# Shaping a nanobody against thioredoxin domain-containing protein 17

The target is thioredoxin domain-containing protein 17 from Cicadellidae: MVVKHTVEGYEEYLKLLKELEEKKAKVYILFTGSLNNQGVSWCPDCVQAEPAIEEVVNKLPDTVVFVKVLVGNREFWKDKECPFRKDKKVHLSSLPTIVKWNNPERLEGNDFANKEIIEMAFEEDL

The starting nanobody, numbered sequentially along its chain: QVQLVESGGGVVQPGRSLRLSCAASGSTSSIFIMGWYRQAPGKQRELVASIYVSGGDTNYADSVKGRFTISRDNSKNTMYLQMNSLKPEDTAVYYCYAFTAEPGSSWDTEFKDYWGQGTQVTVSS

Co-folded model of the target and the binder:
């Protein structure tokens, strides 16, 4: 069963990915909005996409690490100085975004409207 | 809890071979990746080789490719490093390493690192 792990914030994201890269782990990353005090995400597109993403992720083998990165609250994300937006590797422009680490392939925007497109992003591991 | 015990280190001449062993015990079902790191005097610890427990995919440092081979015997929970064509630059303390992740359906999995005590490898004429 896939190894699932959650971190929150840019600093924790950097620490985790440096460790996983050093160990040569095969990593997929979901960037998504953080949860409010009631455990609900402020990101409507993230909430809408979550069931399809979870279904595909749960099919992944235990040779894959799937990391959920909670980017912060809505104010933090909308700031033009948001470190996830300025990061030279990921340059996030929207949420949710899925990245295959050290690979140009990513899912964003309307890609999440179609479960088959989501499945294609993980095709080599399904 | 995982315990790692290395063996097989020693002093050898350049061009010779050694085989290191690492026996794992305890909660070994949580081991995700195993590997070997080494640390030479005055240098930082560096990855030498790693192996995925499931599927057996391997990775090597550029400095050891073609000379070292990592392998694992699932029936004995033992990992090996076959070191051929040894060079003086390979002199270091070699540490067995395990990277664990608790299995489960939740996103609360923790990663943990486990290290052996190290075994000295000295390559000297």
């Amino acid at each position: 069963m896939v190894v699932k792990h959650t971190v929150e914030g840019y600093e924790e994201y950097l620490k985790l990915l440096k460790e996983l890269e050093e160990k040569k782990a095969k990593v997929y990353i979901l960037f998504t909005g953080s949860l409010n005090n009631q455990g609900v995400s402020w990101c409507p597109d993230c909430v809408q996409a979550e069931p399809a993403i979870e279904e595909v992720v749960n099919k992944l083998p235990d040779t894959v690490v799937f990391v959920k990165v909670l980017v912060g609250n809505r104010e933090f994300w909308k700031d033009k100085e948001c470190p996830f937006r300025k990061d030279k590797k990921v340059h996030l422009s929207s949420l949710p975004t899925i990245v295959k680490w050290n690979n140009p392939e990513r899912l964003e925007g309307n890609d999440f409207a179609n479960k088959e497109i989501i499945e294609m992003a993980f095709e080599e591991d399904l | 809890q995982v315990q790692l015990v290395e063996s097989g280190g020693g002093v050898v001449q350049p061009g010779r071979s050694l085989r290191l062993s690492c026996a794992a015990s305890g909660s070994t079902s949580s081991i995700f990746i195993m590997g070997w790191y080494r640390q030479a005097p005055g240098k930082q610890r560096e990855l030498v080789a790693s192996i995925y427990v499931s599927g057996g995919d391997t990775n090597y440092a550029d400095s050891v490719k073609g000379r070292f081979t990592i392998s694992r015997d699932n029936s004995k929970n033992t990992m090996y490093l076959q070191m051929n064509s040894l060079k003086p630059e390979d002199t270091a303390v070699y540490y067995c390493y395990a990277f664990t992740a608790e299995p489960g359906s939740s996103w609360d999995t923790e990663f943990k690192d486990y290290w052996g005590q190290g075994t000295q490898v000295t390559v000297s004429s």

All structures and binding outcomes here are computational predictions, and none has been measured.

## Around the target's Lys23

In the starting design, our first template, Phe32 in CDR1 rests on target Val3, Thr63 and Val65, and Phe99 in CDR3 on target Glu19, Leu20 and Lys23. What happens with asparagine in place of Phe32 and tyrosine in place of Phe99?

Result: The predicted effect is negative, and the template stays. The mutant cannot be placed reliably on the target; lost hydrophobic packing at position 32 may contribute.

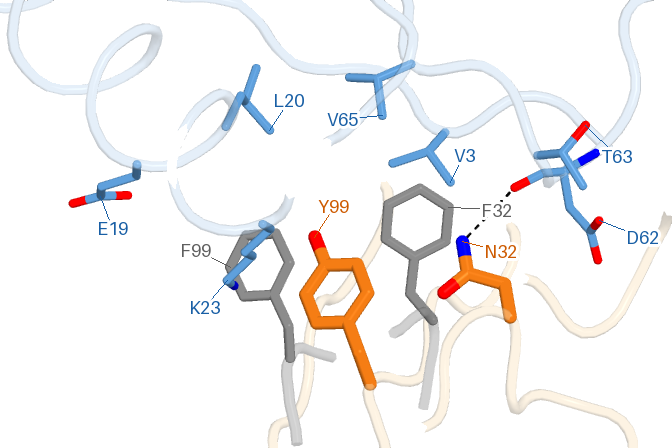
Asn32 and Tyr99 near target Val3, Glu19, Lys23 and Val65, with old side chains gray, new ones orange and target residues blue. Here and below, any dashes link polar atoms that lie close in one sampled model; the text counts only contacts that most of the models share.

Tyr97 in CDR3 lies against target Lys23 and hydrogen-bonds to it. How does the smaller asparagine fare in its place?

Result: Predicted affinity increases greatly, and this mutant becomes the template. Asn97 keeps the hydrogen bond, binder Tyr37 and Ile33 now reach Lys23 too, and binder Thr109 meets target Val3. Removing the ring probably lets the surfaces settle closer.

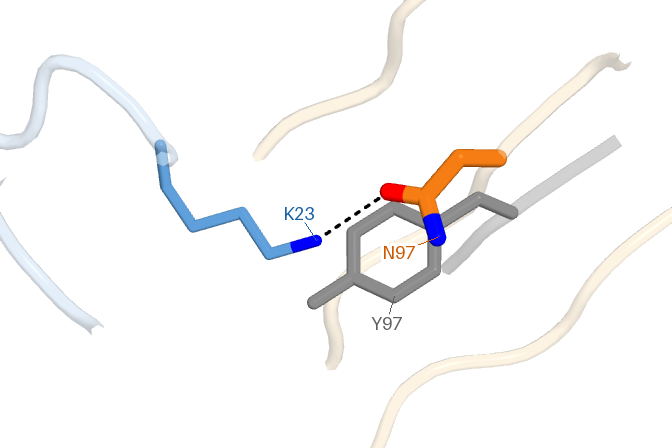
Asparagine in place of Tyr97, beside target Lys23.

Ser50 in CDR2 grazes target Lys23 and Lys24, while Asp113 in CDR3 forms a salt bridge with Lys23 near the target's like-charged Glu19. What about asparagine in place of Ser50 and tyrosine in place of Asp113?

Result: A large predicted loss follows, with no dependable binding geometry. Removing the salt bridge is a plausible cause, though either substitution could be responsible.

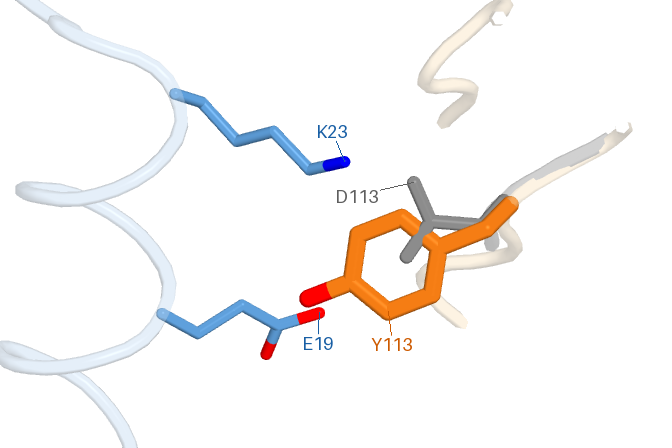
Tyr113 overlaid on the template's pose, with target Glu19 and Lys23.

What if phenylalanine goes in place of the lightly engaged Ser50, with tyrosine in place of Phe99 against the target's Glu19, Leu20 and Lys23?

Result: The mutant comes out far behind in the prediction, and its placement is uncertain. Position 50 may lack room for a large ring.

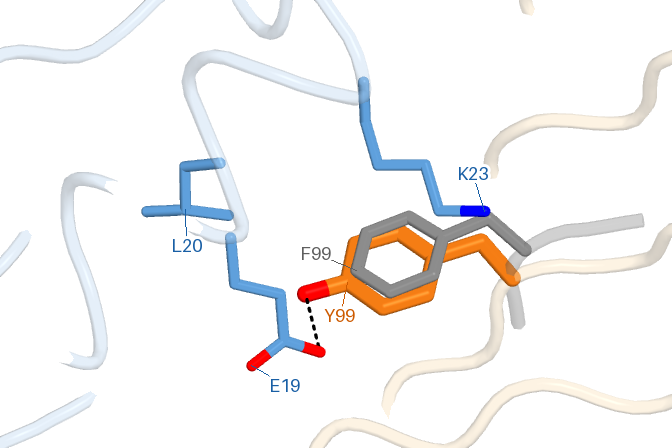
Tyrosine in place of Phe99, with target Glu19, Leu20 and Lys23.

## The CDR2 contacts and the target's first strand

Binder Ser54 hydrogen-bonds to target Asp62. In CDR3, Asp108 skims target Lys4 and His5, while Thr109 hydrogen-bonds to both and leans on target Val3 and His5. How do lysine in place of Ser54, serine in place of Asp108 and asparagine in place of Thr109 perform?

Result: Predicted affinity decreases sharply, although Lys54 forms a salt bridge with Asp62 and Ser108 bonds to the backbone of target Thr6. Asn109 retains hydrogen bonds but loses threonine's packing, and binder Ile33 and Tyr52 also shed contacts. These losses may outweigh the new polar pairings.

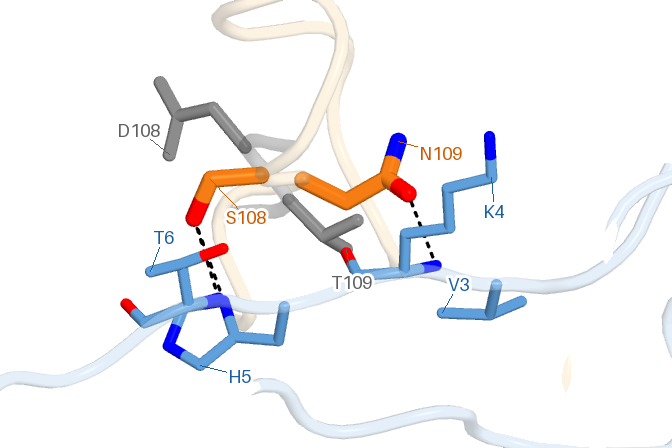
Ser108 and Asn109 along target Val3 to Thr6.

Binder Tyr52 bonds to the target backbone at Lys24 and Lys26 and covers Ala25 and Thr63. Binder Ser50 and Ser106 only brush target lysines. What comes of proline in place of Ser50, histidine in place of Tyr52 and aspartate in place of Ser106?

Result: The predicted effect is positive, and all three enter the template. Pro50 nestles against Lys24, His52 keeps only the Thr63 contact, and Asp106 forms a salt bridge with target Lys4, though near target Glu54. Their separate contributions are unknown.

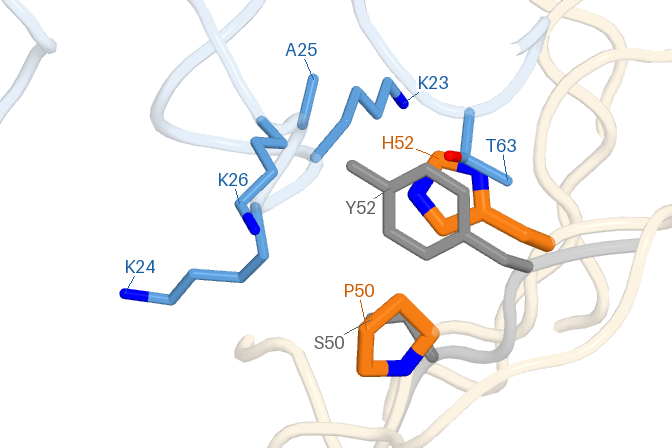
Pro50 and His52 near target Lys23 to Lys26 and Thr63.

Binder Asp108 skims the target's first strand, Thr109 bonds along it, and Phe111 presses on target Val3, His5 and Leu16. What about glycine in place of Asp108, isoleucine in place of Thr109 and tryptophan in place of Phe111?

Result: The predicted loss is large, and no convincing complex emerges. Isoleucine lacks threonine's hydroxyl, tryptophan may crowd the patch, and glycine may loosen the loop.

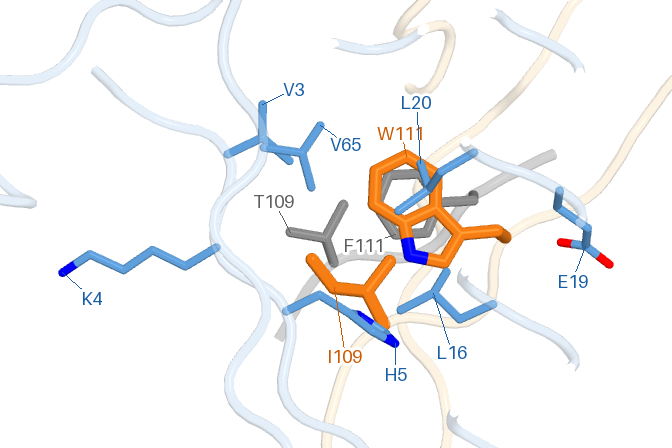
Ile109 and Trp111 with target Val3, Lys4, His5 and Leu16.

Binder Ile33 touches target Lys23 and Ala25, and binder Asp106 pairs with target Lys4. How do asparagine in place of Ile33 and tyrosine in place of Asp106 fare?

Result: The mutant falls far behind in the prediction, without a trustworthy pose. Lost nonpolar contact at 33 or added bulk at 106 could explain it.

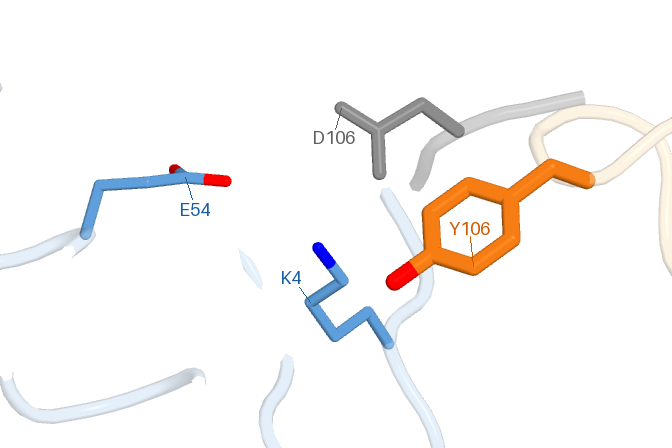
Tyr106 overlaid on the template's pose, with target Lys4 and Glu54.

## The rim and the patch around the target's Val3

Binder Asn59 scarcely reaches target Lys24, and binder Asp108 sits loosely by target Lys4 and His5. What follows from tyrosine in place of Asn59 and leucine in place of Asp108?

Result: A predicted gain carries both into the template. Tyr59 lies against Lys24, while Leu108 only grazes the strand. A ring along the lysine's hydrocarbon stem may help, as might removing the charge at 108.

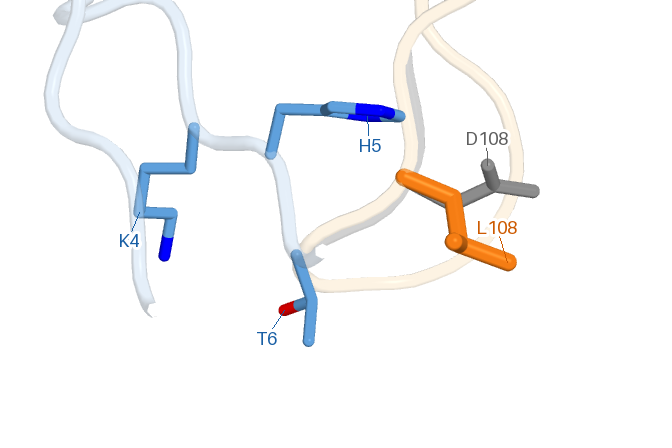
Leucine in place of Asp108, beside target Lys4, His5 and Thr6.

Binder Ser54 bonds to target Asp62, and binder Phe111 now contacts target Val3, His5, Leu16 and Leu20. What about threonine in place of Ser54 and leucine in place of Phe111?

Result: The predicted effect is strongly negative. Thr54 keeps the hydrogen bond, but Leu111 reaches only His5, and binder His52 and Thr109 lose packing. Leucine probably underfills the hydrophobic patch.

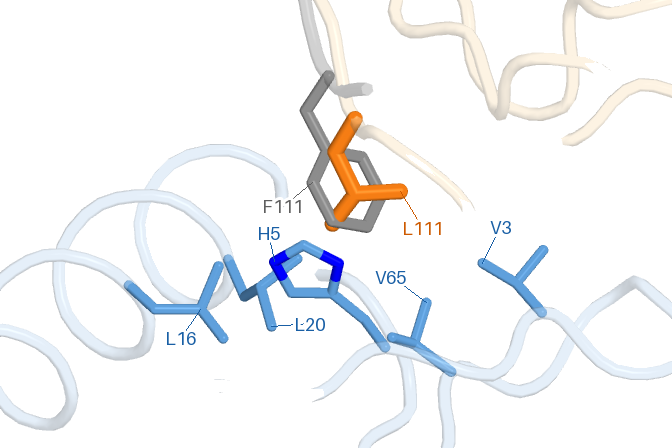
Leu111 facing target Val3, His5, Leu16 and Leu20.

Binder Phe32 covers target Val3, Thr63 and Val65, whereas Asp57 in CDR2 has no lasting contact. What happens with lysine in place of Phe32 and phenylalanine in place of Asp57?

Result: Predicted affinity decreases steeply, and the binding mode is unresolved. A charged side chain likely suits the valines poorly.

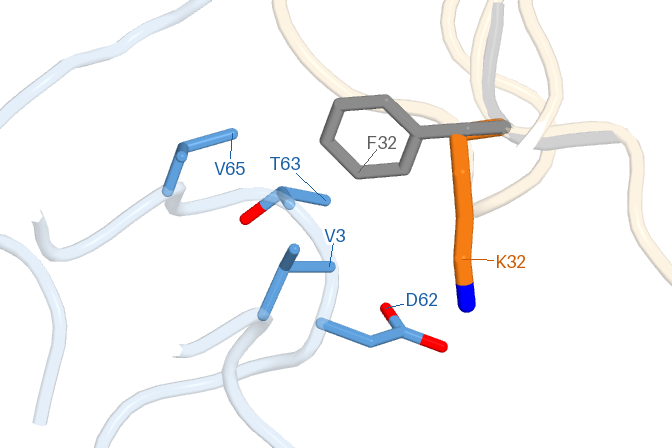
Lys32 overlaid on the template's pose, with target Val3, Thr63 and Val65.

The hydroxyls of binder Ser54 and Thr109 bond to target Asp62 and the Lys4 backbone, respectively. How does isoleucine fare in place of each?

Result: This brings a large predicted loss and no reliable placement. Isoleucine can make neither side-chain hydrogen bond, which may be the reason.

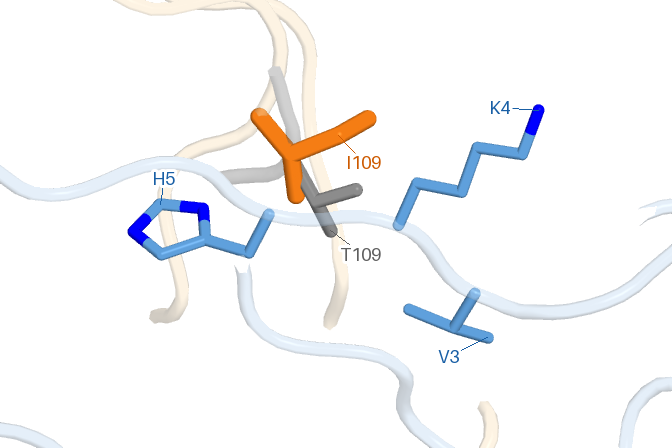
Ile109 beside target Val3, Lys4 and His5.

Binder Phe99 lies on the target helix at Glu19, Leu20 and Lys23, and binder Phe111 spans that helix and the first strand. What about tyrosine in place of Phe99 and isoleucine in place of Phe111?

Result: The mutant comes out far behind in the prediction, with its contacts uncertain. As with leucine, a smaller side chain at 111 may leave a gap.

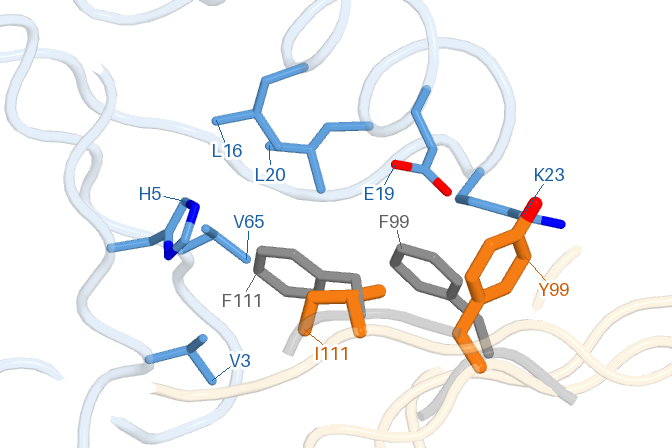
Tyr99 and Ile111 overlaid on the template's pose, with target Val3, Leu16, Leu20 and Lys23.

## Near the target's Glu54 and Glu19

Binder Asp57 has no settled partner, while binder Asp106 pairs with target Lys4 near Glu54. What do tryptophan in place of Asp57 and phenylalanine in place of Asp106 bring?

Result: The predicted effect is strongly negative. Trp57 gains contact with target Lys24 and Ala25, but Phe106 finds no partner, and binder Trp107 loses its backbone bonds to target Thr6 and its contact with target Val57. Disturbing Trp107 probably costs more than the new packing returns.

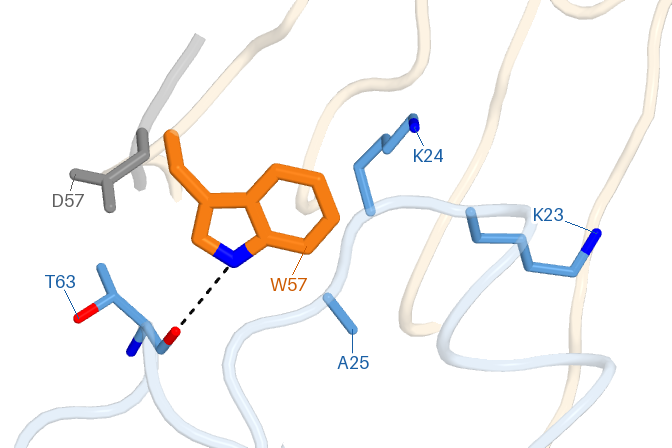
Trp57 near target Lys24 and Ala25, with the template overlaid on the mutant's pose.

Binder Phe99 still rests on target Glu19, Leu20 and Lys23, and Gly104 in CDR3 makes no consistent contact. What happens with tyrosine in place of Phe99 and valine in place of Gly104?

Result: Predicted affinity increases, and both join the template. Tyr99 preserves the packing and adds a hydrogen bond to Glu19, although binder Phe111 slips off Leu20. Val104 finds no steady partner but might shape the loop. The earlier Tyr99 mutants may have suffered from their accompanying substitutions.

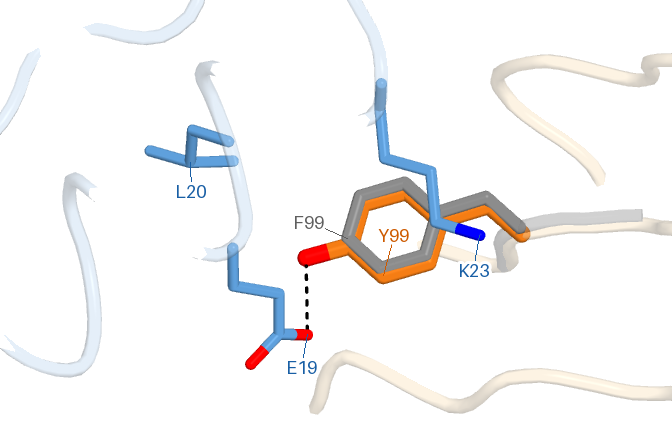
Tyrosine in place of Phe99, beside target Glu19, Leu20 and Lys23.

Binder Asp106 forms its salt bridge with target Lys4, close to the like-charged target Glu54. What does serine do in its place?

Result: Predicted affinity is about unchanged, and the template keeps Asp106. Ser106 hardly reaches either residue, and binder Trp107 loses touch with target Val57. The aspartate's attraction and repulsion may roughly cancel.

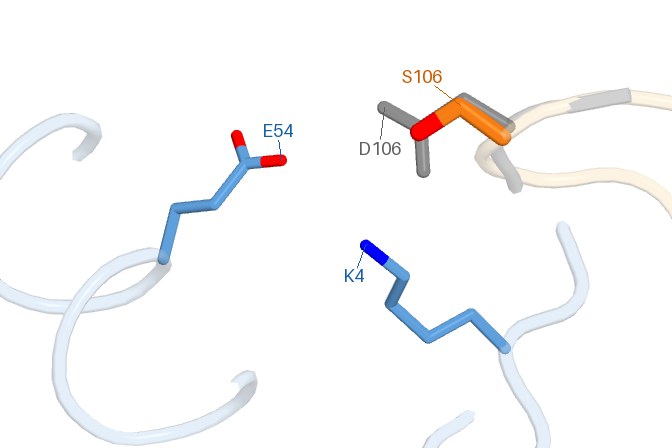
Serine in place of Asp106, with target Lys4 and Glu54.

## The whole interface

The best design carries Pro50, His52, Tyr59, Asn97, Tyr99, Val104, Asp106 and Leu108. It comes out far ahead of the start in the prediction, with a confidently modelled interface.

Its sequence: QVQLVESGGGVVQPGRSLRLSCAASGSTSSIFIMGWYRQAPGKQRELVAPIHVSGGDTYYADSVKGRFTISRDNSKNTMYLQMNSLKPEDTAVYYCNAYTAEPVSDWLTEFKDYWGQGTQVTVSS

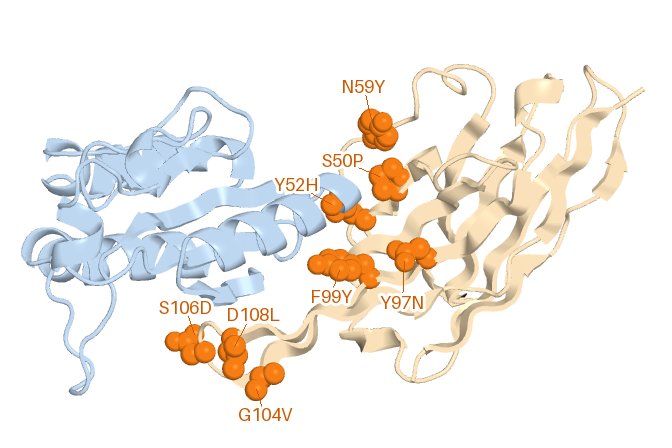
The final complex, with the target pale blue, the binder pale orange and substituted side chains as orange spheres.

The predictions favor phenylalanine at binder positions 32 and 111, covering the hydrophobic patch around target Val3, with Trp107 and the hydroxyl-bearing Thr109 fastened along the first strand. Target Lys23 appears best served by polar partners: Tyr37, Asp113 and especially a compact asparagine at 97, the only gain traced to a single substitution. Tyrosine at 99 suits target Glu19, Pro50 and Tyr59 offer packing to target Lys24, and Ser54 offers a small hydrogen-bond donor to target Asp62.

They disfavor mutants with polar residues at 32 or 33, aromatic rings at 50 or 106, or replacements for Thr109, Phe111 or Asp113, though each warning rests on combined substitutions. New contacts at the rim do not appear to repay a weakened hold on the strand and its hydrophobic patch.